Designing an antibody Fv against molybdenum-pterin-binding protein 2

The target was molybdenum-pterin-binding protein 2, and the sequence used may represent just one domain of it. The site covered a short helix and the neighbouring strands and loops, a surface with both charged and hydrophobic side chains.

Target sequence: MTIQSINVRNQFRGTIKEIIEGPVLSEVDVTTPSGIVTSVITTRSVRELDLKPGREVIAFVKSTEVSIATL

Starting Fv: VH: QVQLVQSGAEVKKPGASVKVSCKASGYDSELKTINWVRQAPGQGLEWMGWIIIDYGVTNYAQKVQGRVTMTADTSTSTAYMDLRSLRSDDTAVYYCARKALDENGESVFVWGQGTTVTVSS VL: DIVMTQTPLSLSVTPGQPASISCKSSQSVQDGYGDSQLYWYLQKPGQPPQLLIYKATNRASGVPDRFSGSGSGTDFTLKISRVEAEDVGIYYCMQDFTLELTFGQGTKVEIK

Modelled complex:
Amino acid sequence: MTIQSINVRNQFRGTIKEIIEGPVLSEVDVTTPSGIVTSVITTRSVRELDLKPGREVIAFVKSTEVSIATL
Amino acid sequence: QVQLVQSGAEVKKPGASVKVSCKASGYDSELKTINWVRQAPGQGLEWMGWIIIDYGVTNYAQKVQGRVTMTADTSTSTAYMDLRSLRSDDTAVYYCARKALDENGESVFVWGQGTTVTVSS
Amino acid sequence: DIVMTQTPLSLSVTPGQPASISCKSSQSVQDGYGDSQLYWYLQKPGQPPQLLIYKATNRASGVPDRFSGSGSGTDFTLKISRVEAEDVGIYYCMQDFTLELTFGQGTKVEIK
């Protein structure tokens, strides 16, 4: 199966502010123009991608995972 | 032991398109990103962009923006780089590269063998 | 974009003599843990680039100890204590600190 197009319109360029590393999972906080975006990923991914505070990254989320509310 | 194997050499005329493939093995990572780098004869290495294979998220170098499309087929673990409207200065060796953990846990790039693309009349 | 500037662009070295290559980045490539995201590659004729040094100072697995990297932030140096015939090729510095990979222009090392 080829994925030619997925809905990833929600992309946030930013800089890693902090990484809170756990044995299996890590929290990665990214400073973006829209505020702090937080991701929880495997610690293996943190190491493989060489994620560190100060590095430029793209945080992204599928449109199906974005919630909208009104006041 | 990640390996990247690229498609064979191509000869194209100006104005044509070329599609280079890069097949990877050892997919243990949650996120997989393939970089594309080219090198014209006698010239240095030039980054073209990357694709996150599982999500199709791309980032292209400004110089090739609008002429390049990077795609992937997750069922075959193969990334593709499609370069359109070829010019003679697109003659180069095209490499794919991916970060992987070495035996010491350090993140380093693994490179494909390169694909020679020749653009001539 | 971070511009990587190598000097010299060409070196002709007597076998057994030292060589030194400079790489300067237009912006710091140092992360919040103090590591510089700077890499040195050797490209031999007809081959893909091979890693020599990662994070400015660390020798990659299998790389001879005659190769050493130094520097941090924006100014980096690769040294070869004794150049051998197998060291002929083009040396590149590369940064991956940002979302783009950028390379120096390359330094061609030849035996004279």

All structures and changes in binding were computed, and none was measured in the lab. Numbering runs sequentially along each chain rather than following an antibody scheme. Binder residues are labelled heavy-chain or light-chain, and all others belong to the target. Each candidate was made from, and compared with, the best design so far, called the incumbent.

The first candidate combined light-chain Y33D and A60F, and its predicted binding was about unchanged. Light-chain Tyr33 in CDR-L1 had rested against the target's Lys52 and Pro53. The aspartate formed a salt bridge with Lys52 instead, but light-chain Asp31 and Asp35 lost theirs, so the lysine seems merely to have switched partners. Light-chain position 60 made no lasting contact either way. The starting design remained the incumbent.

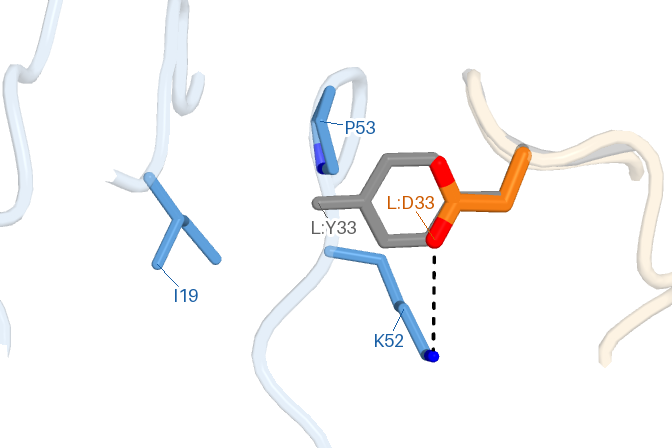
Light-chain Y33D, with the old side chain in gray, the new one in orange, and target Ile19, Lys52 and Pro53 in blue. Dashes in these pictures mark polar contacts in a single prediction; the discussion ignores those that don't recur across predictions.

Heavy-chain D28R and T33V, both in CDR-H1, came out ahead in the prediction and were carried forward. Where the aspartate had only grazed Arg44, the arginine lay against it and made a backbone hydrogen bond, despite their like charges. The valine, which has a methyl in place of threonine's hydroxyl, gained a hydrophobic contact with Leu49. Heavy-chain Ser29 and Glu30 also settled against Arg44 and Thr42, respectively, and heavy-chain Lys99 hydrogen-bonded to the Leu49 backbone. The loop probably fitted the helix better, though neither mutation was tested alone.

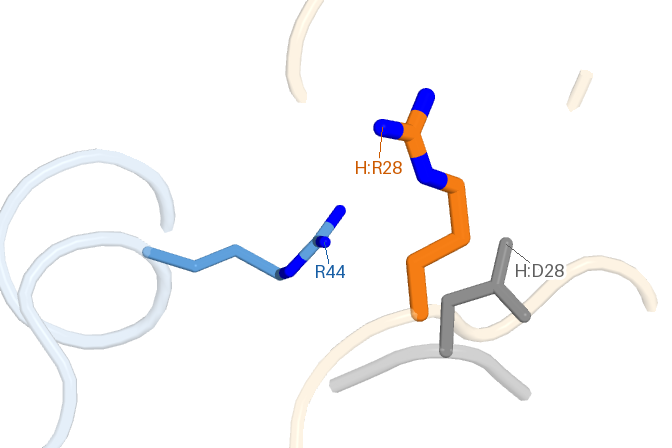
Heavy-chain D28R beside target Arg44.

With light-chain D96T and L99R, the Fv was predicted to bind far more weakly. In the incumbent's CDR-L3, light-chain Asp96 had a salt bridge and a backbone hydrogen bond with Arg55, while light-chain Leu99 nestled against Arg13, Glu56, Val57 and Ile58. The candidate could not be placed reliably on the target. Removing an acid and adding a positive charge near target arginines was a plausible cause.

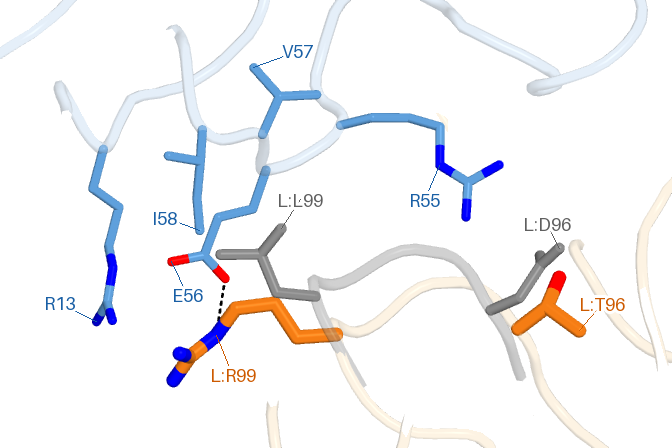
Light-chain L99R and D96T with target Arg13 and Arg55 through Ile58.

Heavy-chain R28Y made little difference to predicted binding and was not kept. The tyrosine only brushed Arg44, and heavy-chain Ser29 lost its packing there too. Close contact with Arg44 therefore appeared dispensable.

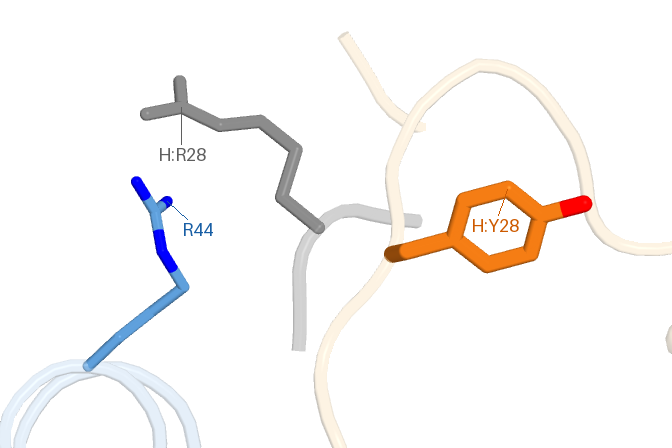
Heavy-chain R28Y next to target Arg44.

Heavy-chain N59E in CDR-H2 came out level with the incumbent in the prediction, so the asparagine stayed. Its hydrogen bond to Arg13 had become a salt bridge in the candidate. A charged group pays more to shed its water, which may have cancelled the added attraction.

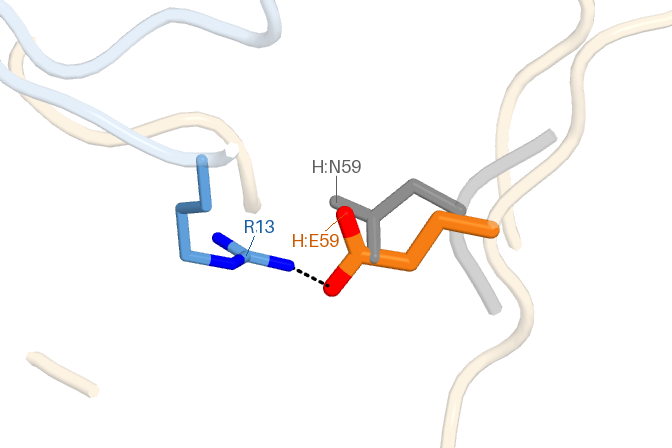
Heavy-chain N59E with target Arg13.

The candidate carrying light-chain D96Y and L99E was expected to be a much weaker binder. Its placement was too uncertain for new contacts to be read. It gave up the same acid at Arg55 and the same leucine beside Val57 and Ile58 as the earlier CDR-L3 pair. With either charge at light-chain position 99 faring badly, lost hydrophobic packing was a reasonable suspect, but both candidates also lacked light-chain Asp96.

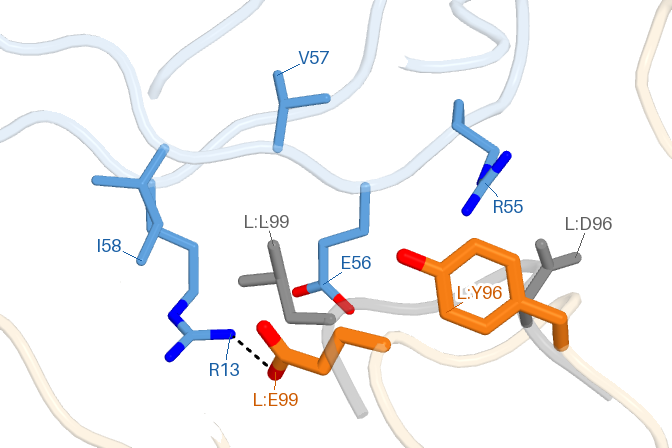
Light-chain L99E and D96Y with target Arg13 and Arg55 through Ile58.

Heavy-chain E30Q together with K99S fell behind in the prediction. Heavy-chain Glu30 had hydrogen-bonded to Thr42 and Ser45, whereas glutamine held no stable contact. Carboxylates often sit well at the start of a helix, which could explain the difference. In CDR-H3, the short serine only skimmed Glu48 and Leu49, losing the lysine's packing and its hydrogen bond to the Leu49 backbone. Either mutation could have been responsible.

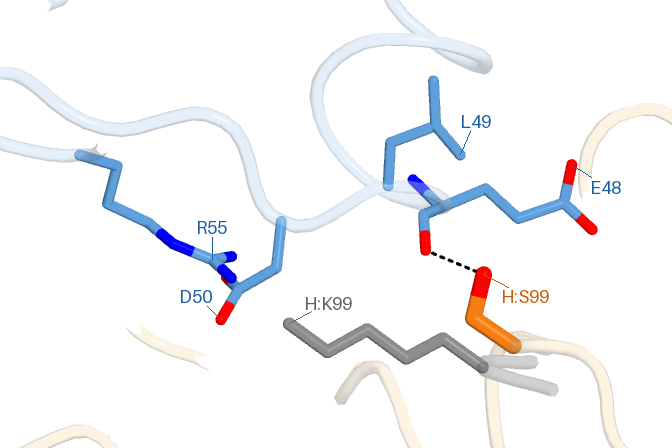
Heavy-chain K99S near target Glu48, Leu49, Asp50 and Arg55.

Heavy-chain Y55I was predicted to bind more weakly. Isoleucine still touched Val8 and Phe60, as tyrosine had, but heavy-chain Ile52 came away from Phe60 and heavy-chain Val33 from Leu49. The broad aromatic ring in CDR-H2 may have helped seat these other residues in a way the smaller, branched side chain could not.

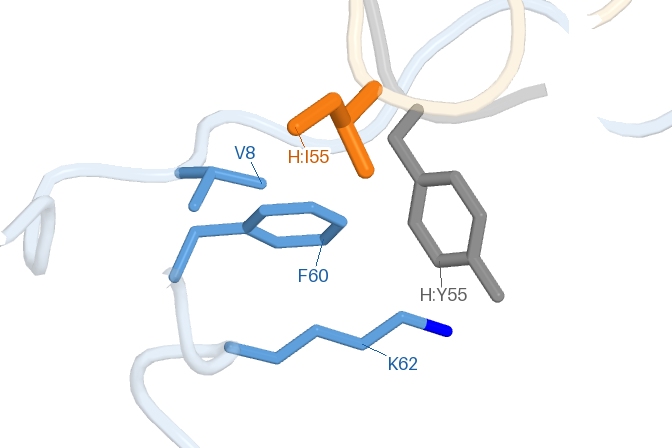
Heavy-chain Y55I with target Val8, Phe60 and Lys62.

Pairing heavy-chain R28Y with light-chain D96W gave a candidate expected to be a weaker binder. The tyrosine retained a backbone hydrogen bond to Arg44. The tryptophan kept the backbone bond to Arg55 and spread across Leu49, Asp50 and Arg55, but the salt bridge was gone, as was the bond from heavy-chain Lys99 to Leu49. Since heavy-chain R28Y alone had been neutral, the tryptophan was the likelier cause, its bulk apparently a poor trade for polar interactions.

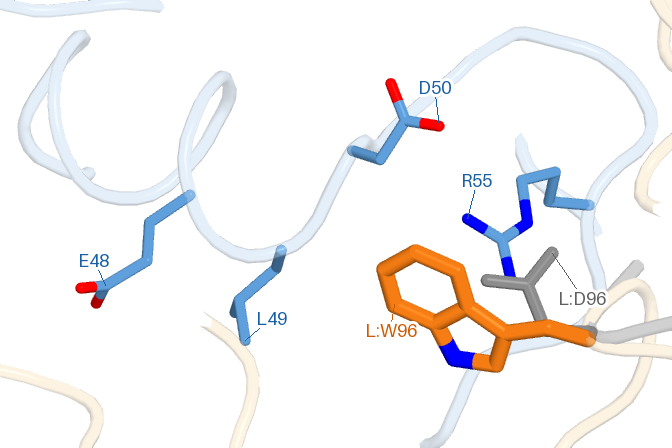
Light-chain D96W among target Glu48, Leu49, Asp50 and Arg55.

Heavy-chain E30Y and V33I came out behind in the prediction. The tyrosine lost the glutamate's hydrogen bonds to Thr42 and Ser45 and scarcely reached Arg44, while isoleucine stayed against Leu49 as valine had. That pointed toward the loss of the glutamate, without ruling out a cost from the larger isoleucine.

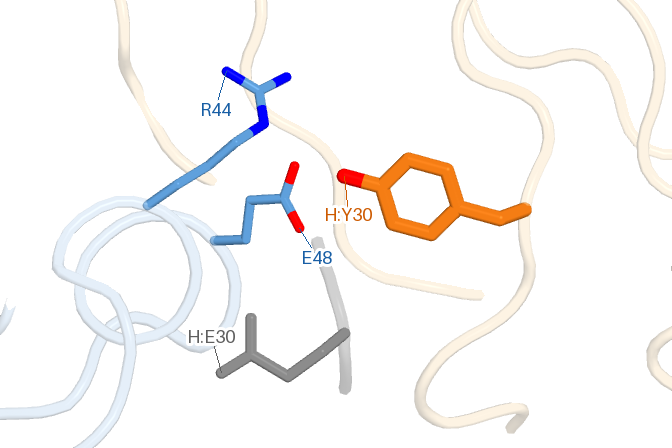
Heavy-chain E30Y near target Arg44 and Glu48, with the old binder overlaid on the new pose.

For heavy-chain E30I plus light-chain K55N, the prediction was weaker binding. An isoleucine side chain cannot hydrogen-bond to Thr42 or Ser45, and this one found no regular partner. The asparagine in CDR-L2 removed a positive charge near Lys52 but also gave up the salt bridge to Asp50. The Fv shifted, with heavy-chain Lys99 taking up Asp50 while heavy-chain Ser29 and Leu31 lost contacts along the helix. The cost could not be assigned to either mutation.

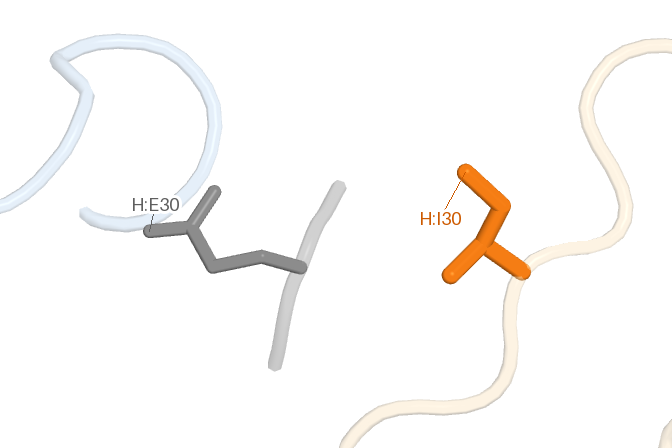
Heavy-chain E30I, with the old binder overlaid on the new pose and no target residue close enough to draw.

Light-chain F97I left predicted binding essentially where it was and was not adopted. Isoleucine covered Gly54 and Arg55 as phenylalanine had. A hydrogen bond appeared between its backbone and that of Glu56, while heavy-chain Lys99 lost its bond to Leu49. This CDR-L3 position did not seem to need an aromatic ring.

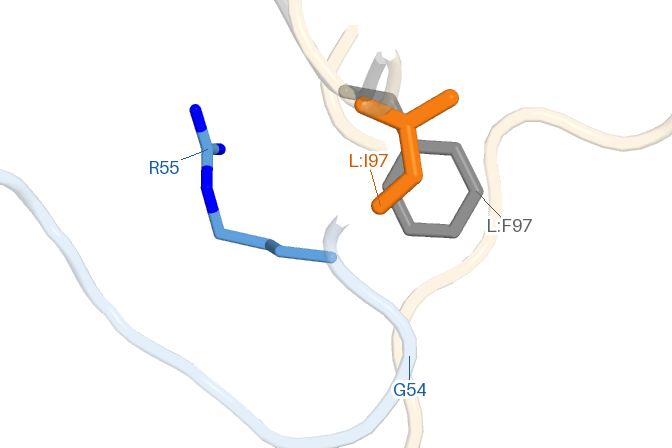
Light-chain F97I against target Gly54 and Arg55.

The candidate with heavy-chain A100Y and light-chain Q37H was predicted to bind more tightly and became the incumbent. The tyrosine, like the alanine, made only glancing contact with Glu48. The glutamine in CDR-L1 had hovered near Asp50, Lys52 and Arg55, and the more rigid histidine formed a hydrogen bond to Asp50. Meanwhile, heavy-chain Lys99 let go of Leu49, and light-chain Asp31 lost its salt bridge to Lys52. The histidine offered the more visible explanation, but its effect was not isolated.

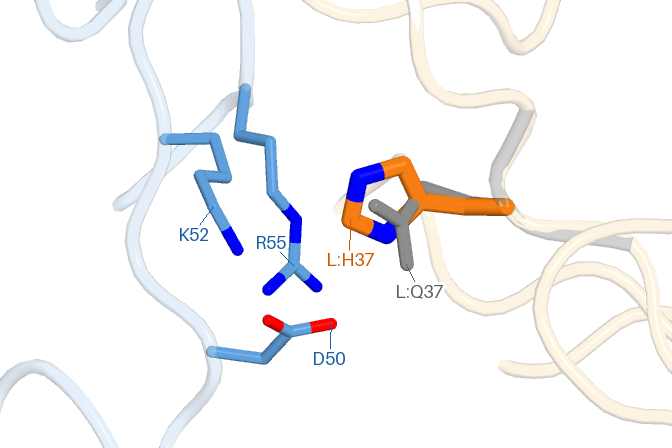
Light-chain Q37H with target Asp50, Lys52 and Arg55.

Light-chain D31E was expected to be a weaker binder than this new incumbent. Both acids lay against Lys52, but with glutamate, light-chain Gly32 lost its backbone hydrogen bond to Pro53, and light-chain Tyr33 lifted off Lys52 and Pro53. The extra methylene probably disturbed the fit of CDR-L1, outweighing a backbone bond gained between light-chain Leu99 and Glu56.

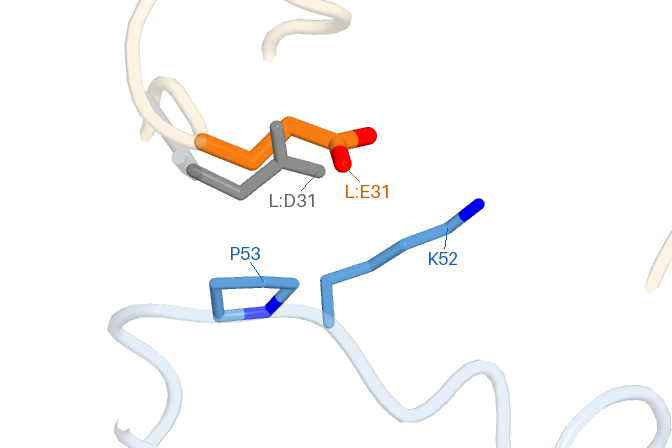
Light-chain D31E beside target Lys52 and Pro53.

Heavy-chain K99H trailed the incumbent in the prediction. By this stage the lysine formed a salt bridge with Asp50, although it also sat near the positive Arg55. Histidine, shorter and mostly uncharged, kept no consistent contact. Neighbouring CDR-H3 residues gained contacts with Glu48 and Asp50, but heavy-chain Val33 left Leu49 and heavy-chain Glu30 lost its bond to the Thr42 backbone. The lysine's reach and charge were seemingly worth any repulsion.

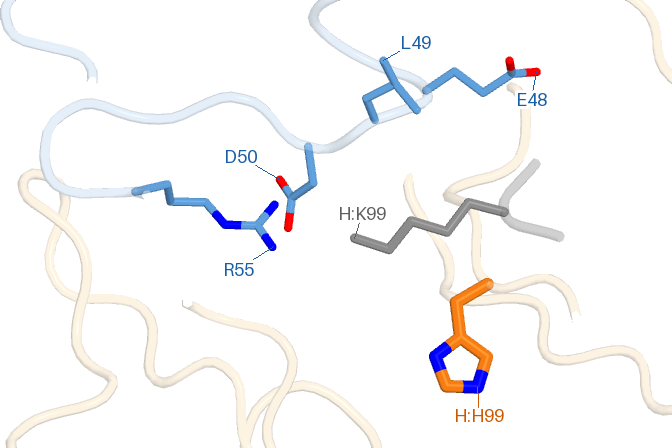
Heavy-chain K99H near target Glu48, Leu49, Asp50 and Arg55.

With heavy-chain Y100K, the Fv was predicted to bind more tightly, and the mutation was kept. Lysine made only marginal contact with Glu48, as tyrosine had, and the sole gain was heavy-chain Val57 meeting Gln11. The contacts did not really explain this result, though longer-range attraction to Glu48 was a possibility.

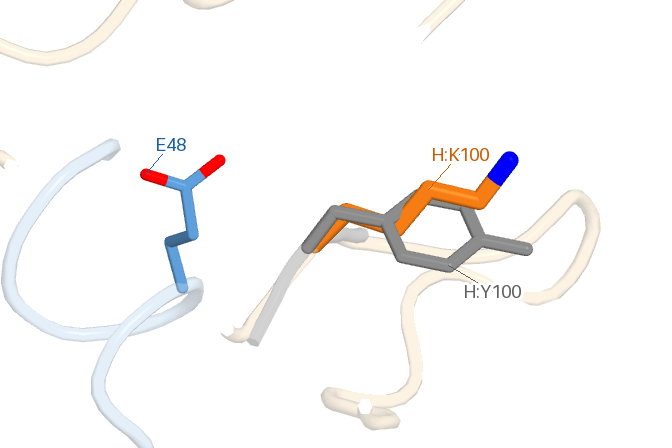
Heavy-chain Y100K with target Glu48.

Heavy-chain V33L came out behind in the prediction. Valine had sat against Leu49, whereas leucine, although larger, hardly touched it. Valine and isoleucine both branch next to the backbone and both made this contact, so shape probably mattered along with hydrophobicity.

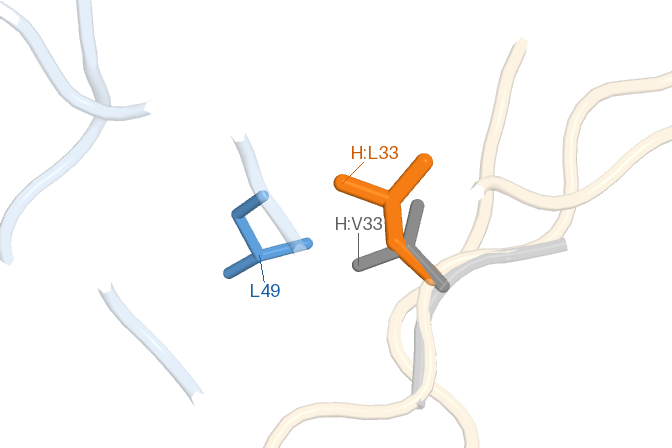
Heavy-chain V33L beside target Leu49.

The best design overall carried heavy-chain D28R, T33V and A100K (reached by way of tyrosine), plus light-chain Q37H. It was predicted to bind far more tightly than the starting Fv, with moderate confidence in the modelled interface.

Final Fv: VH: QVQLVQSGAEVKKPGASVKVSCKASGYRSELKVINWVRQAPGQGLEWMGWIIIDYGVTNYAQKVQGRVTMTADTSTSTAYMDLRSLRSDDTAVYYCARKKLDENGESVFVWGQGTTVTVSS VL: DIVMTQTPLSLSVTPGQPASISCKSSQSVQDGYGDSHLYWYLQKPGQPPQLLIYKATNRASGVPDRFSGSGSGTDFTLKISRVEAEDVGIYYCMQDFTLELTFGQGTKVEIK

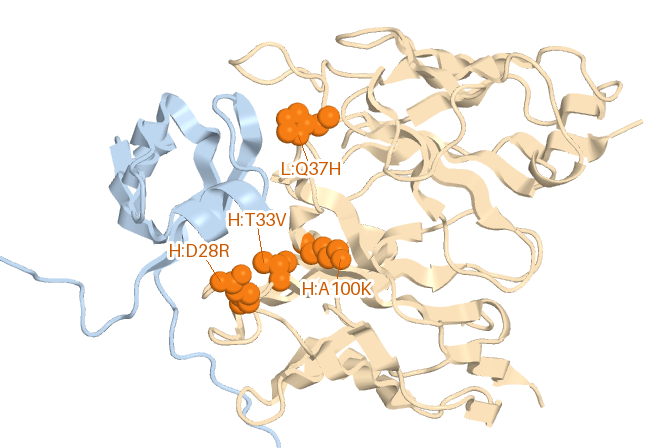
The final complex, with the target in pale blue, the binder in pale orange and the side chains that differ from the start as orange spheres.

Along the target's helix, the predictions favored a glutamate at heavy-chain position 30 to hydrogen-bond with Thr42 and Ser45, and heavy-chain Leu31 and a compact Val33 against Leu49. Around Asp50 and Glu48 they favored hydrogen-bond donors and positive charges, namely light-chain His37 and Lys55 and heavy-chain Lys99 and Lys100. On the strands they favored an aromatic heavy-chain Tyr55 over Phe60, a hydrophobic light-chain Leu99 by Val57 and Ile58, and a small, acidic light-chain Asp96 at Arg55, although that aspartate retained only its backbone hydrogen bond in the final model. The evidence for heavy-chain Glu30 and for these light-chain residues came from paired mutations, and that for heavy-chain Leu31 from contacts alone.

Heavy-chain positions 28 and 59 and light-chain positions 33 and 97 appeared to tolerate the alternatives tried. The predictions argued most strongly against replacing light-chain Asp96 and Leu99 together. They also disfavored shortening heavy-chain Lys99, removing the ring of heavy-chain Tyr55, and lengthening side chains that already fitted, even by changes as mild as light-chain D31E or heavy-chain V33L.